The target is nuclear transport factor 2: MADKWLTTDEIEDNARSFIKHYYQVFDNDRPAVYKFYRDNSMMLWDTTPCHGATSIAEKLTSLPLPKVLHHIQGFDAMPSNDEGGVLVLVKGVLLRGETEPAMKFVQSFQLLPDGDGYFIFNDIFRMH

The starting design is a minibinder of 77 residues: GDEEALAAIKEALDAIKEIMDKLNEILAEVKRLLRKYPGDEKISAALEKALKGVNKALSGYLQRHWALKQEQRRLLQ

Predicted starting complex, target first:
Amino acid sequence: MADKWLTTDEIEDNARSFIKHYYQVFDNDRPAVYKFYRDNSMMLWDTTPCHGATSIAEKLTSLPLPKVLHHIQGFDAMPSNDEGGVLVLVKGVLLRGETEPAMKFVQSFQLLPDGDGYFIFNDIFRMH
Amino acid sequence: GDEEALAAIKEALDAIKEIMDKLNEILAEVKRLLRKYPGDEKISAALEKALKGVNKALSGYLQRHWALKQEQRRLLQ
């Protein structure tokens, strides 16, 4: 579990850093995104469930979204449990090219401690 | 007014941070001692009780920190 308890500000700073790193990898090195997940991670991509880092990465790399940019409009972060877990909610838009309409998205993560960082235990992504 | 409330909140947030820093140091020491004496049932039981107490205290202080932070944001709007 977590070796140190963080204040609200520190939790939010860690979430901000996680968000920036996750979407940078997703947008620019999608096959490496598996490194954020573990065998026990669960993802709902819209209505499609995926279980485990391999299945999640396979889903994300097979999306008909070859070039995207996540533009983050805001996020919230708070403790999810008494063991250092962090619940993150991200709101933003997906940019798919210069002429295509931006697509609004919401994504939630439950982050669990992993050394000095986090891994994604739960991931819910919805586009609307 | 709002300036006095914000000053009091800032003082409380700083005090909680200081307390949590000290409790985190105690937490690290308890975990270190647990690794040092893994086979001593009496020592391990006392350390596990201390571990539980320290984590409970930290959880309470984090909950207070969170609440104060929300009030601070409300007053700054």

The site comprises the target's N-terminal loop (Met1 to Thr7), the start of the following helix (Thr8 to Glu12), and a nearby strand and loop bearing Met78, Pro79, Asn81 and Asp82. Two binder helices meet this surface. In the starting design, binder residues Met20 and Asn24 of helix 1 and Asn55, Leu58, Ser59 and Leu62 of helix 2 gather around target Trp5. Binder His65 and Trp66 hydrogen-bond to target Thr8, while binder Lys17, Lys31, Lys69 and Arg73 pair with target Glu10, Asp3, Asp9 and Glu12, respectively.

All structures and binding effects described here are computed rather than measured. Each variant makes replacements in the best binder so far, called the current lead, and is compared with it.

## Variant 1: Asn24→Leu

Asn24→Leu in the binder, when compared with the starting design, is predicted to produce much looser binding. The asparagine lies against target Lys4 and Trp5 and hydrogen-bonds to the Trp5 backbone. Leucine is similar in size but has no polar group to make that bond. This is a plausible cause, though the variant cannot be placed reliably on the target and its contacts are unknown. The starting design remains the current lead.

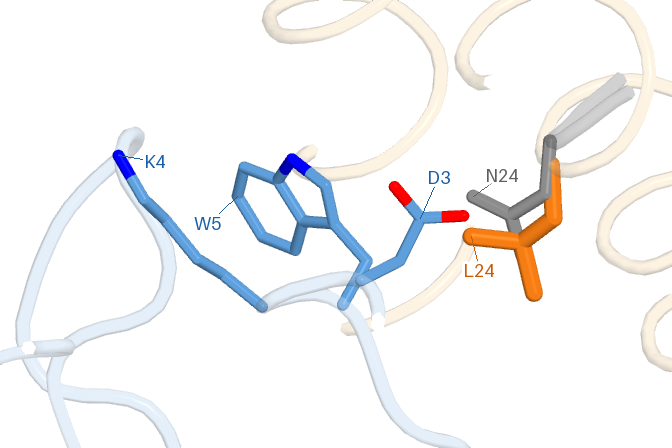
Binder Asn24→Leu beside target Asp3, Lys4 and Trp5, with the old side chain in gray, the new one in orange and target residues in blue. Each close-up shows one of several predicted models, with close polar atoms joined by dashes; some don't hold up in repeat predictions, and the text doesn't count them.

## Variant 2: Leu58→Gly

The Leu58→Gly variant's predicted grip on the target is tighter than before. Leucine rests against target Trp5, whereas glycine only grazes it. Elsewhere, binder Met20 gains contact with target Leu6 and Thr7, and binder Lys31 gains a hydrogen bond to the backbone of target Asp3. Removing bulk from helix 2 may let the target loop settle more closely against helix 1, outweighing glycine's usual cost to helix stability. This variant becomes the current lead.

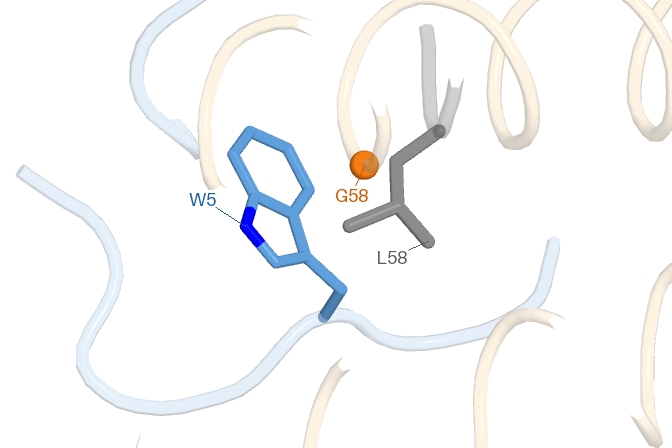
Binder Leu58→Gly beside target Trp5.

## Variant 3: Lys17→Arg and Asn55→Ser

The variant with Lys17→Arg and Asn55→Ser looks, as modelled, like a large step backward. Arg17 keeps the contact with target Thr7 and makes a salt bridge to target Glu10, which the current lead lacks. The shorter Ser55 still touches target Met1 but neither packs against nor hydrogen-bonds to target Trp5. That loss could outweigh the salt bridge, although the two effects are not separated. Neither replacement is kept.

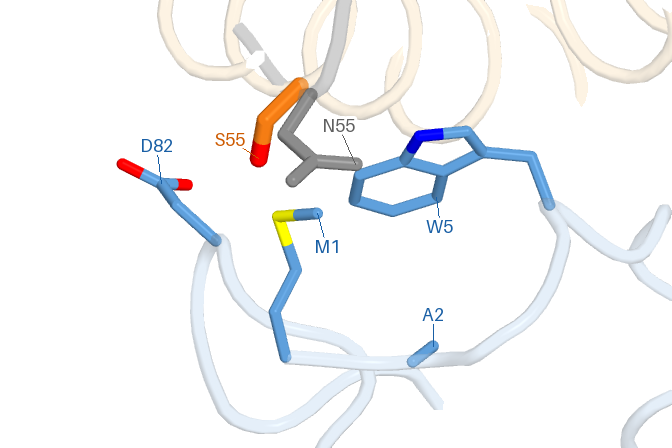
Binder Asn55→Ser with target Met1, Ala2, Trp5 and Asp82.

## Variant 4: Met20→Ile and Lys31→Arg

For Met20→Ile with Lys31→Arg, computed affinity is essentially unaltered. The branched isoleucine retains contact with target Trp5 but falls short of Leu6 and Thr7. Arg31 preserves the hydrogen bond to the backbone of target Asp3 and packs against that residue in place of the salt bridge. The contacts do not show why these losses cost so little. The current lead stays as it is.

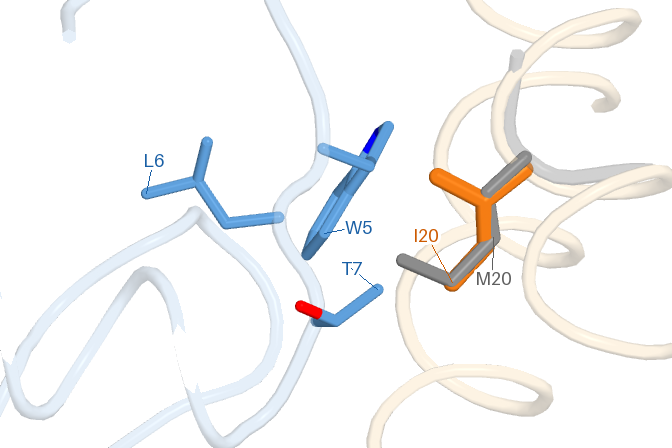
Binder Met20→Ile with target Trp5, Leu6 and Thr7.

## Variant 5: Asn24→Pro and His65→Asn

There is reason to expect that Asn24→Pro and His65→Asn together make binding much weaker. Pro24 touches target Trp5 but cannot bond to its backbone, and proline tends to distort a helix. Asn65 keeps histidine's hydrogen bonds to target Thr8 but not its packing there. Binder Lys31 also loses its bonds to target Asp3, and binder Asn55 its bond to target Trp5, suggesting that the target loop has shifted. The pair is discarded.

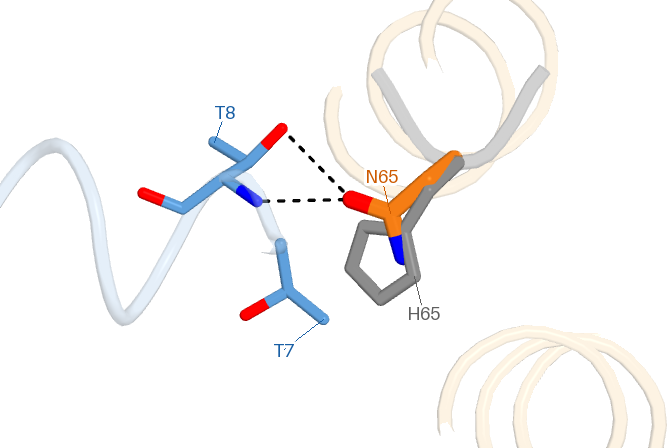
Binder His65→Asn beside target Thr7 and Thr8.

## Variant 6: Lys17→Thr and Ser59→Lys

Lys17→Thr and Ser59→Lys, when compared with the current lead, produce much looser predicted binding. Thr17 still meets target Thr7, and Lys59 exchanges serine's hydrogen bond to target Asp82 for a salt bridge. However, binder Gln63 loses its bond to that aspartate, and binder Met20 and Trp66 lose contact with target Leu6 and Pro79, respectively. Lysine may be too large for position 59 despite its complementary charge, though Thr17 may also contribute. Neither is carried forward.

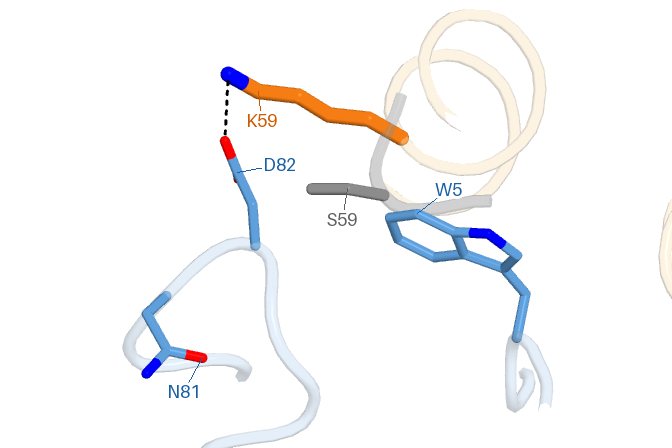
Binder Ser59→Lys with target Trp5, Asn81 and Asp82.

## Variant 7: Leu27→Ala and Ser59→Leu

With Leu27→Ala and Ser59→Leu, the modelled grip is much looser than before. Leu27, on helix 1, only brushes the target's N-terminal loop, and alanine makes no lasting contact. Leu59 lies against target Trp5, Asn81 and Asp82 but offers the aspartate no hydrogen bond. Binder Met20 parts from target Leu6 and Thr7, and binder Lys31 loses its salt bridge to target Asp3. A nonpolar group beside a carboxylate is one possible cost. Both replacements are dropped.

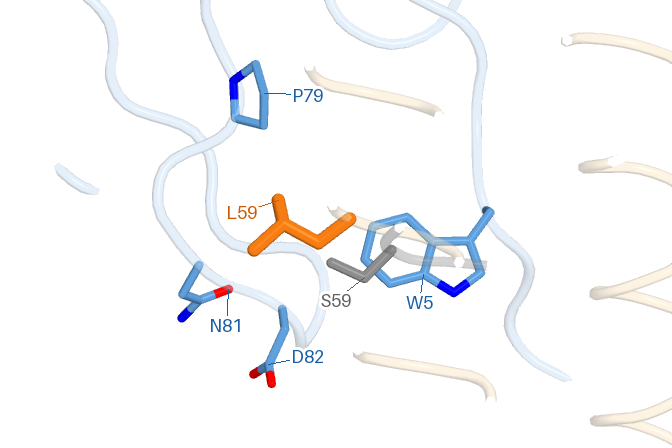
Binder Ser59→Leu with target Trp5, Pro79, Asn81 and Asp82.

## Variant 8: Lys17→Asp and Asn55→Gln

The variant with Lys17→Asp and Asn55→Gln looks like a major setback in the prediction. No dependable arrangement of the complex emerges, so any explanation rests on the old contacts. Aspartate puts a negative charge near target Glu10, while glutamine's extra methylene may displace the amide that bonds to target Trp5. Either could be responsible, and the current lead is unchanged.

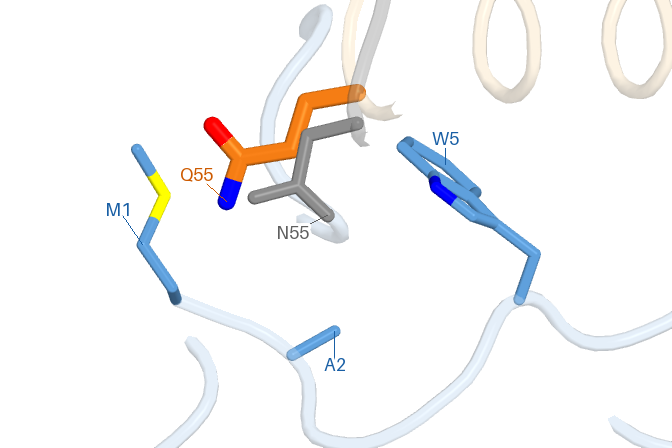
Binder Asn55→Gln with target Met1, Ala2 and Trp5.

## Variant 9: Lys17→Met and Leu27→Phe

For Lys17→Met with Leu27→Phe, predicted affinity is severely compromised. Phe27 lies along target Met1 to Lys4, making fuller contact than leucine, but Met17 scarcely reaches target Thr7. Binder Met20 loses target Leu6 and Thr7, and binder Leu62 loses target Ile11. New packing at the tip of the target chain may come at the expense of the fit farther along. The pair is set aside.

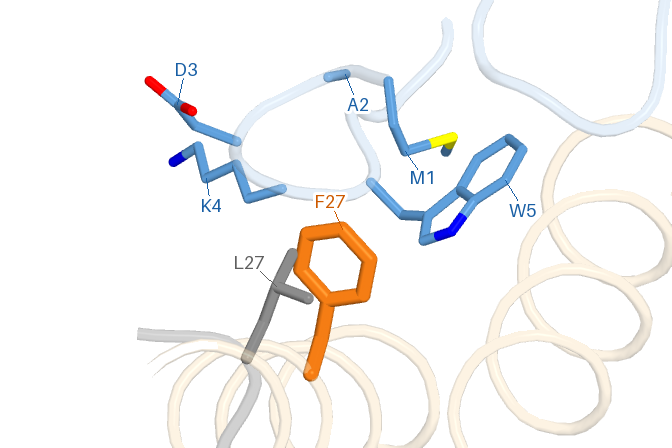
Binder Leu27→Phe alongside target Met1 to Trp5.

## Variant 10: Gly1→Ser and Leu62→Met

There is reason to expect that Gly1→Ser and Leu62→Met together make binding stronger. Binder position 1, in a loop, has no persistent target contact in either form. Met62 keeps leucine's packing against target Trp5, Ile11 and Pro79 but gives up Thr7, and the hydrogen bond from binder Ser59 moves from the side chain of target Asp82 to its backbone. A flexible, unbranched residue may fit position 62 better, though neither replacement is tested alone. Both pass into the current lead.

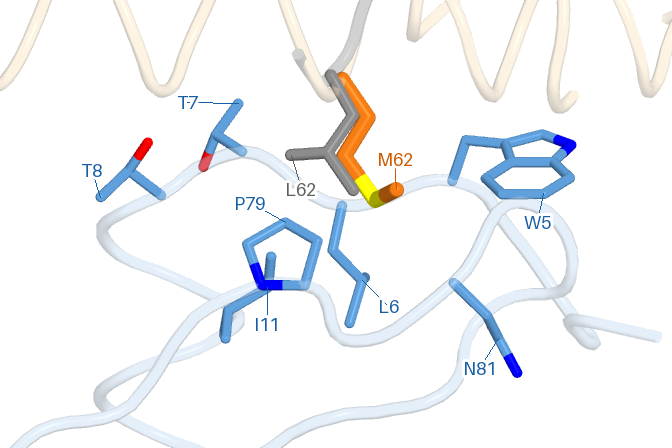
Binder Leu62→Met among target residues including Trp5, Thr7, Ile11 and Pro79.

## Variant 11: Gly58→Phe and His65→Asn

With Gly58→Phe and His65→Asn, the computed grip is far looser than before. The binder's position on the target is too uncertain for new contacts to be assigned. Phenylalanine probably crowds target Trp5, in keeping with the benefit of removing Leu58. Asn65 may share the blame, since it lacks the ring that lies against target Thr7 and Thr8. Neither is retained.

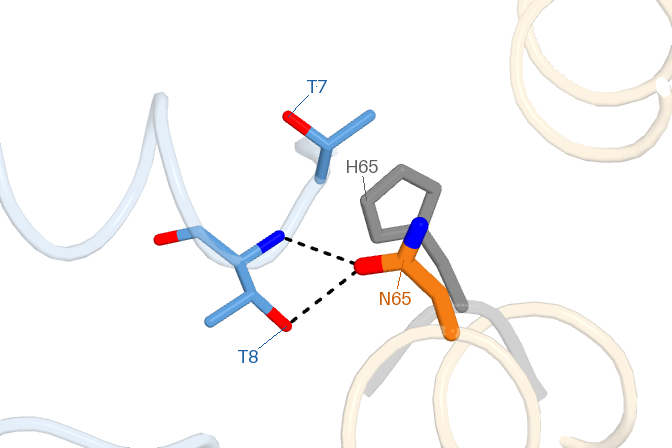
Binder His65→Asn with target Thr7 and Thr8.

## Variant 12: Met20→Glu

The Met20→Glu variant looks, by prediction, like a large step backward. Methionine covers target Trp5, Leu6 and Thr7, and glutamate trades this packing for hydrogen bonds to the Leu6 and Thr7 backbone. Despite some gains along helix 2, binder Lys31 loses its backbone bond to target Asp3, and binder Lys69 its salt bridge to target Asp9. The new bonds probably cannot repay the loss of nonpolar contact and the cost of stripping water from a carboxylate. Met20 stays.

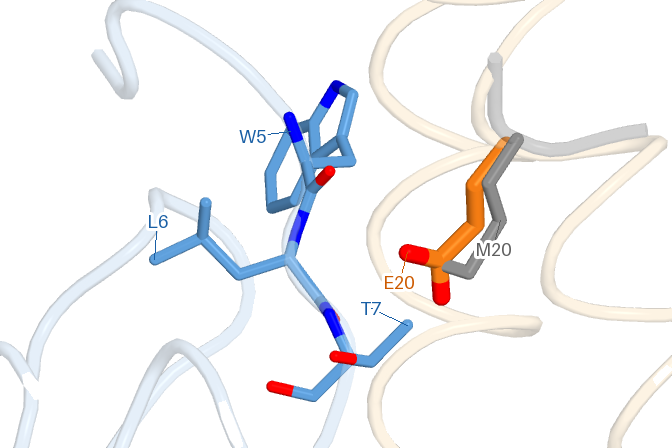
Binder Met20→Glu beside target Trp5, Leu6 and Thr7.

## Variant 13: Lys69→Phe

For Lys69→Phe, predicted affinity is about the same. The lysine, on helix 2, rests against target Thr8 and forms a salt bridge with target Asp9, while phenylalanine packs against both. The ring's contact may compensate for the lost charge pair, or that pair may contribute little. The current lead keeps Lys69.

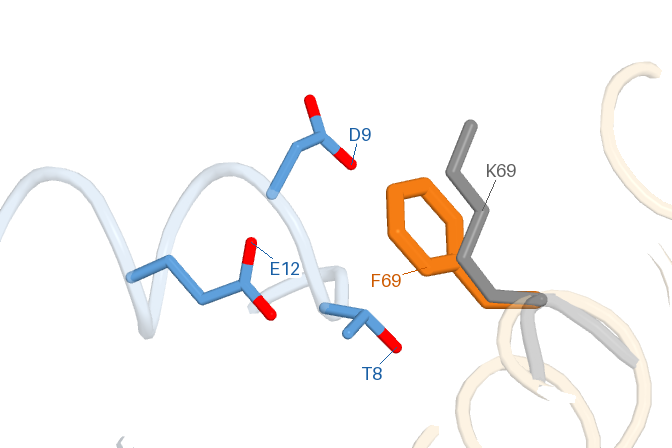
Binder Lys69→Phe with target Thr8, Asp9 and Glu12.

## Variant 14: Asn24→Trp and His65→Arg

For Asn24→Trp with His65→Arg, modelled affinity is greatly compromised. Trp24 contacts target Met1, Ala2 and Trp5 but lacks asparagine's bond to the Trp5 backbone. Arg65 leaves target Thr8 and bonds to the backbone of target Trp5 and Leu6. Binder Leu23, Leu27 and Val54 now meet target Trp5, while binder Lys17 and Met20 lose target Thr7. The larger side chains appear to force a different and less favorable fit, and both are discarded.

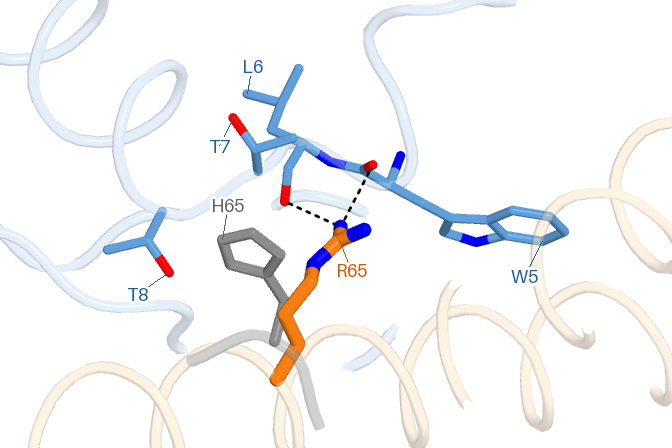
Binder His65→Arg alongside target Trp5 to Thr8.

## Variant 15: Arg35→Lys and Met62→Gln

There is reason to expect that Arg35→Lys and Met62→Gln together make binding stronger. Neither residue at position 35, on helix 1, engages the target consistently. Gln62 preserves methionine's packing against target Trp5, Ile11 and Pro79 and adds a hydrogen bond to the backbone of target Leu6. A similar shape with a polar tip offers a plausible explanation, although an indirect effect of Lys35 cannot be excluded. This variant becomes the current lead.

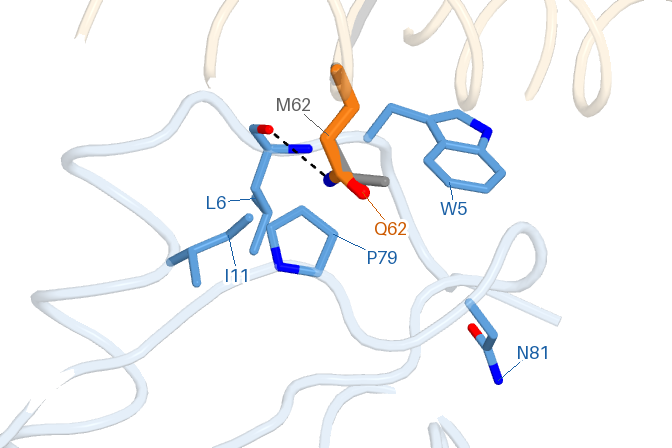
Binder Met62→Gln with target Trp5, Leu6, Ile11, Pro79 and Asn81.

## Variant 16: Lys69→Phe and Arg73→Ala

Lys69→Phe and Arg73→Ala, when compared with the current lead, are predicted to produce much looser binding. Phe69 again trades a salt bridge for packing. Ala73 gives up arginine's salt bridges to target Asp9 and Glu12 and supplies nothing in their place. Because Lys69→Phe alone is roughly neutral in the preceding lead, the damage probably comes from losing Arg73, or from removing both positive charges opposite this acidic patch. Neither replacement is kept.

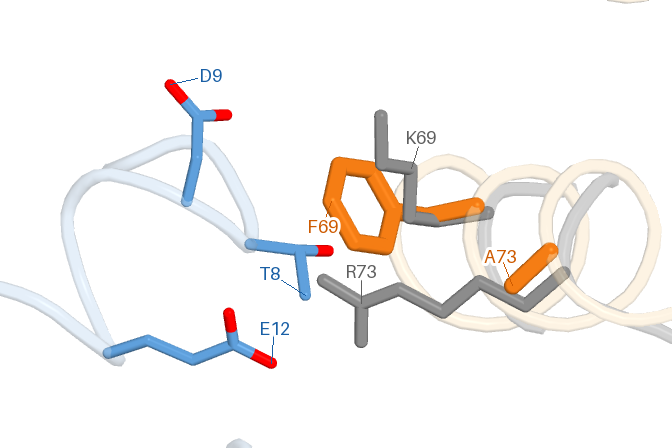
Binder Lys69→Phe and Arg73→Ala with target Thr8, Asp9 and Glu12.

## Variant 17: Ser59→Val and Gln62→Phe

With Ser59→Val and Gln62→Phe, the predicted grip is much looser than before. Valine still touches target Trp5 but loses serine's hydrogen bonds to target Asp82. Phe62 keeps target Ile11 and Pro79, shifts from Trp5 to Thr7 and Thr8, and cannot bond to the Leu6 backbone. Binder Gln63 and Trp66 also lose hydrogen bonds, although binder Lys17 regains its salt bridge to target Glu10. The nonpolar pair seems to disrupt the polar network along helix 2 and is dropped.

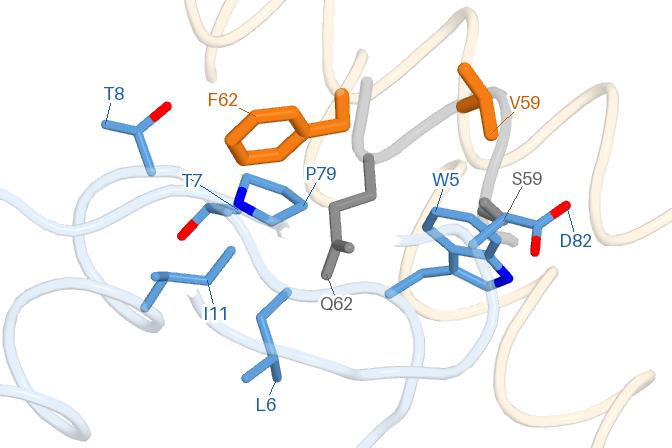
Binder Ser59→Val and Gln62→Phe among target residues including Trp5, Leu6, Ile11, Pro79 and Asp82.

## Variant 18: Asn24→Gln and Gly58→Leu

The variant with Asn24→Gln and Gly58→Leu looks, as computed, like a substantial step backward. Gln24 maintains the bond to the backbone of target Trp5 but loses target Lys4, and Leu58 once more presses on the Trp5 side chain. Binder Met20 loses target Leu6 and Thr7, and binder Ser59 its bond to the backbone of target Asp82. The Met20 change reverses a gain from variant 2, suggesting crowding at position 58, though Gln24 may also matter. The current lead stands.

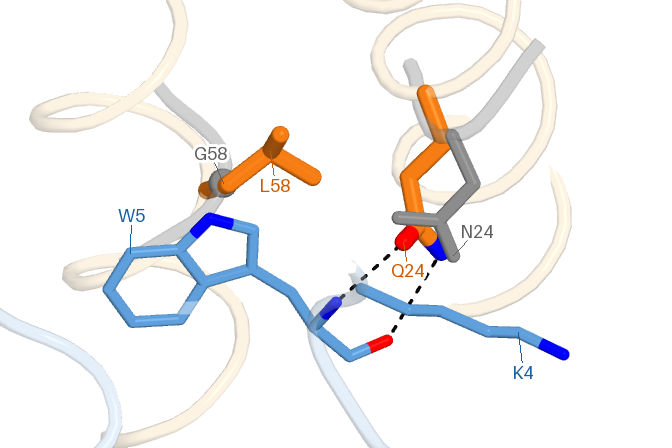
Binder Asn24→Gln and Gly58→Leu beside target Lys4 and Trp5.

## Variant 19: Gln63→Tyr

For Gln63→Tyr, predicted affinity is compromised. The glutamine, on helix 2, hydrogen-bonds to target Asp82. Tyrosine instead lies against target Pro79 and Asn81 and bonds to the Asn81 backbone. Binder Ser59 loses its bond to the backbone of target Asp82, and binder Lys69 its salt bridge to target Asp9. The added aromatic contact apparently does not make up for these polar losses, so Gln63 stays.

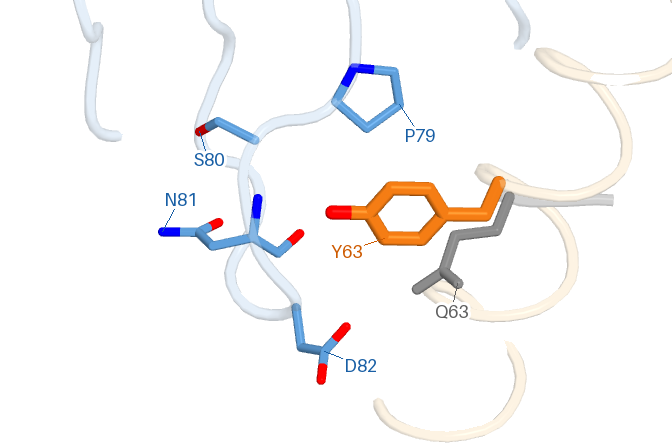
Binder Gln63→Tyr with target Pro79, Ser80, Asn81 and Asp82.

## The final design and the target's preferences

The best design overall is variant 15: SDEEALAAIKEALDAIKEIMDKLNEILAEVKRLLKKYPGDEKISAALEKALKGVNKAGSGYQQRHWALKQEQRRLLQ

It differs from the start by Gly1→Ser, Arg35→Lys, Leu58→Gly and Leu62→Gln. It is predicted to bind far more tightly than the starting design, and its interface is modelled with confidence.

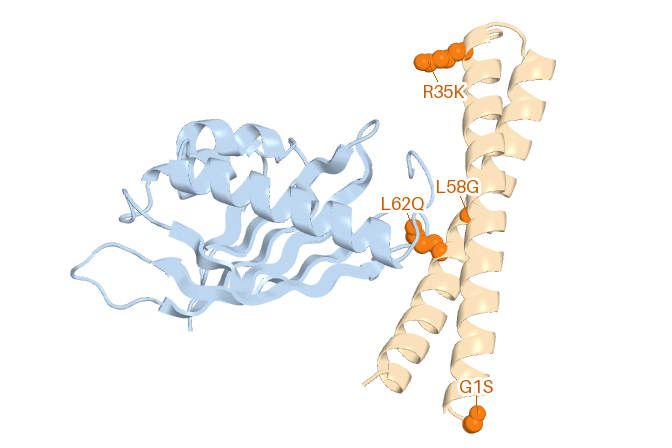
The final complex, with the target in pale blue, the binder in pale orange and side chains that differ from the start as orange spheres.

The predictions favor a binder that surrounds target Trp5 without crowding it and hydrogen-bonds to the neighboring backbone. On the binder, this means the short amides of Asn24 and Asn55, a nonpolar residue such as methionine at position 20, and glycine at position 58. The best designs have a flexible, unbranched side chain at position 62, where glutamine both packs against target Trp5, Ile11 and Pro79 and bonds to the backbone of target Leu6.

Around this center, the predictions favor polar partners: binder Ser59 and Gln63 for target Asp82, and binder His65 for target Thr8, with binder Trp66 covering target Met78 and Pro79. Positive charge is favored opposite target Asp9 and Glu12, where binder Lys69 can give way to phenylalanine while Arg73 remains. Binder Lys17 lies against target Thr7, and either lysine or arginine at position 31 can meet target Asp3. The evidence is most direct at binder positions 20, 24, 58, 63 and 69, which are tested singly; the rest is inferred from paired replacements or contacts alone.

The predictions disfavor bulk at binder position 58, a carboxylate at 20, loss of the amide at 24 or 63, and removal of both positive charges at 69 and 73. Larger side chains at 59 also appear only in poorer variants. At this site, a new contact seldom improves predicted binding when it displaces the hydrogen bonds and packing already in place.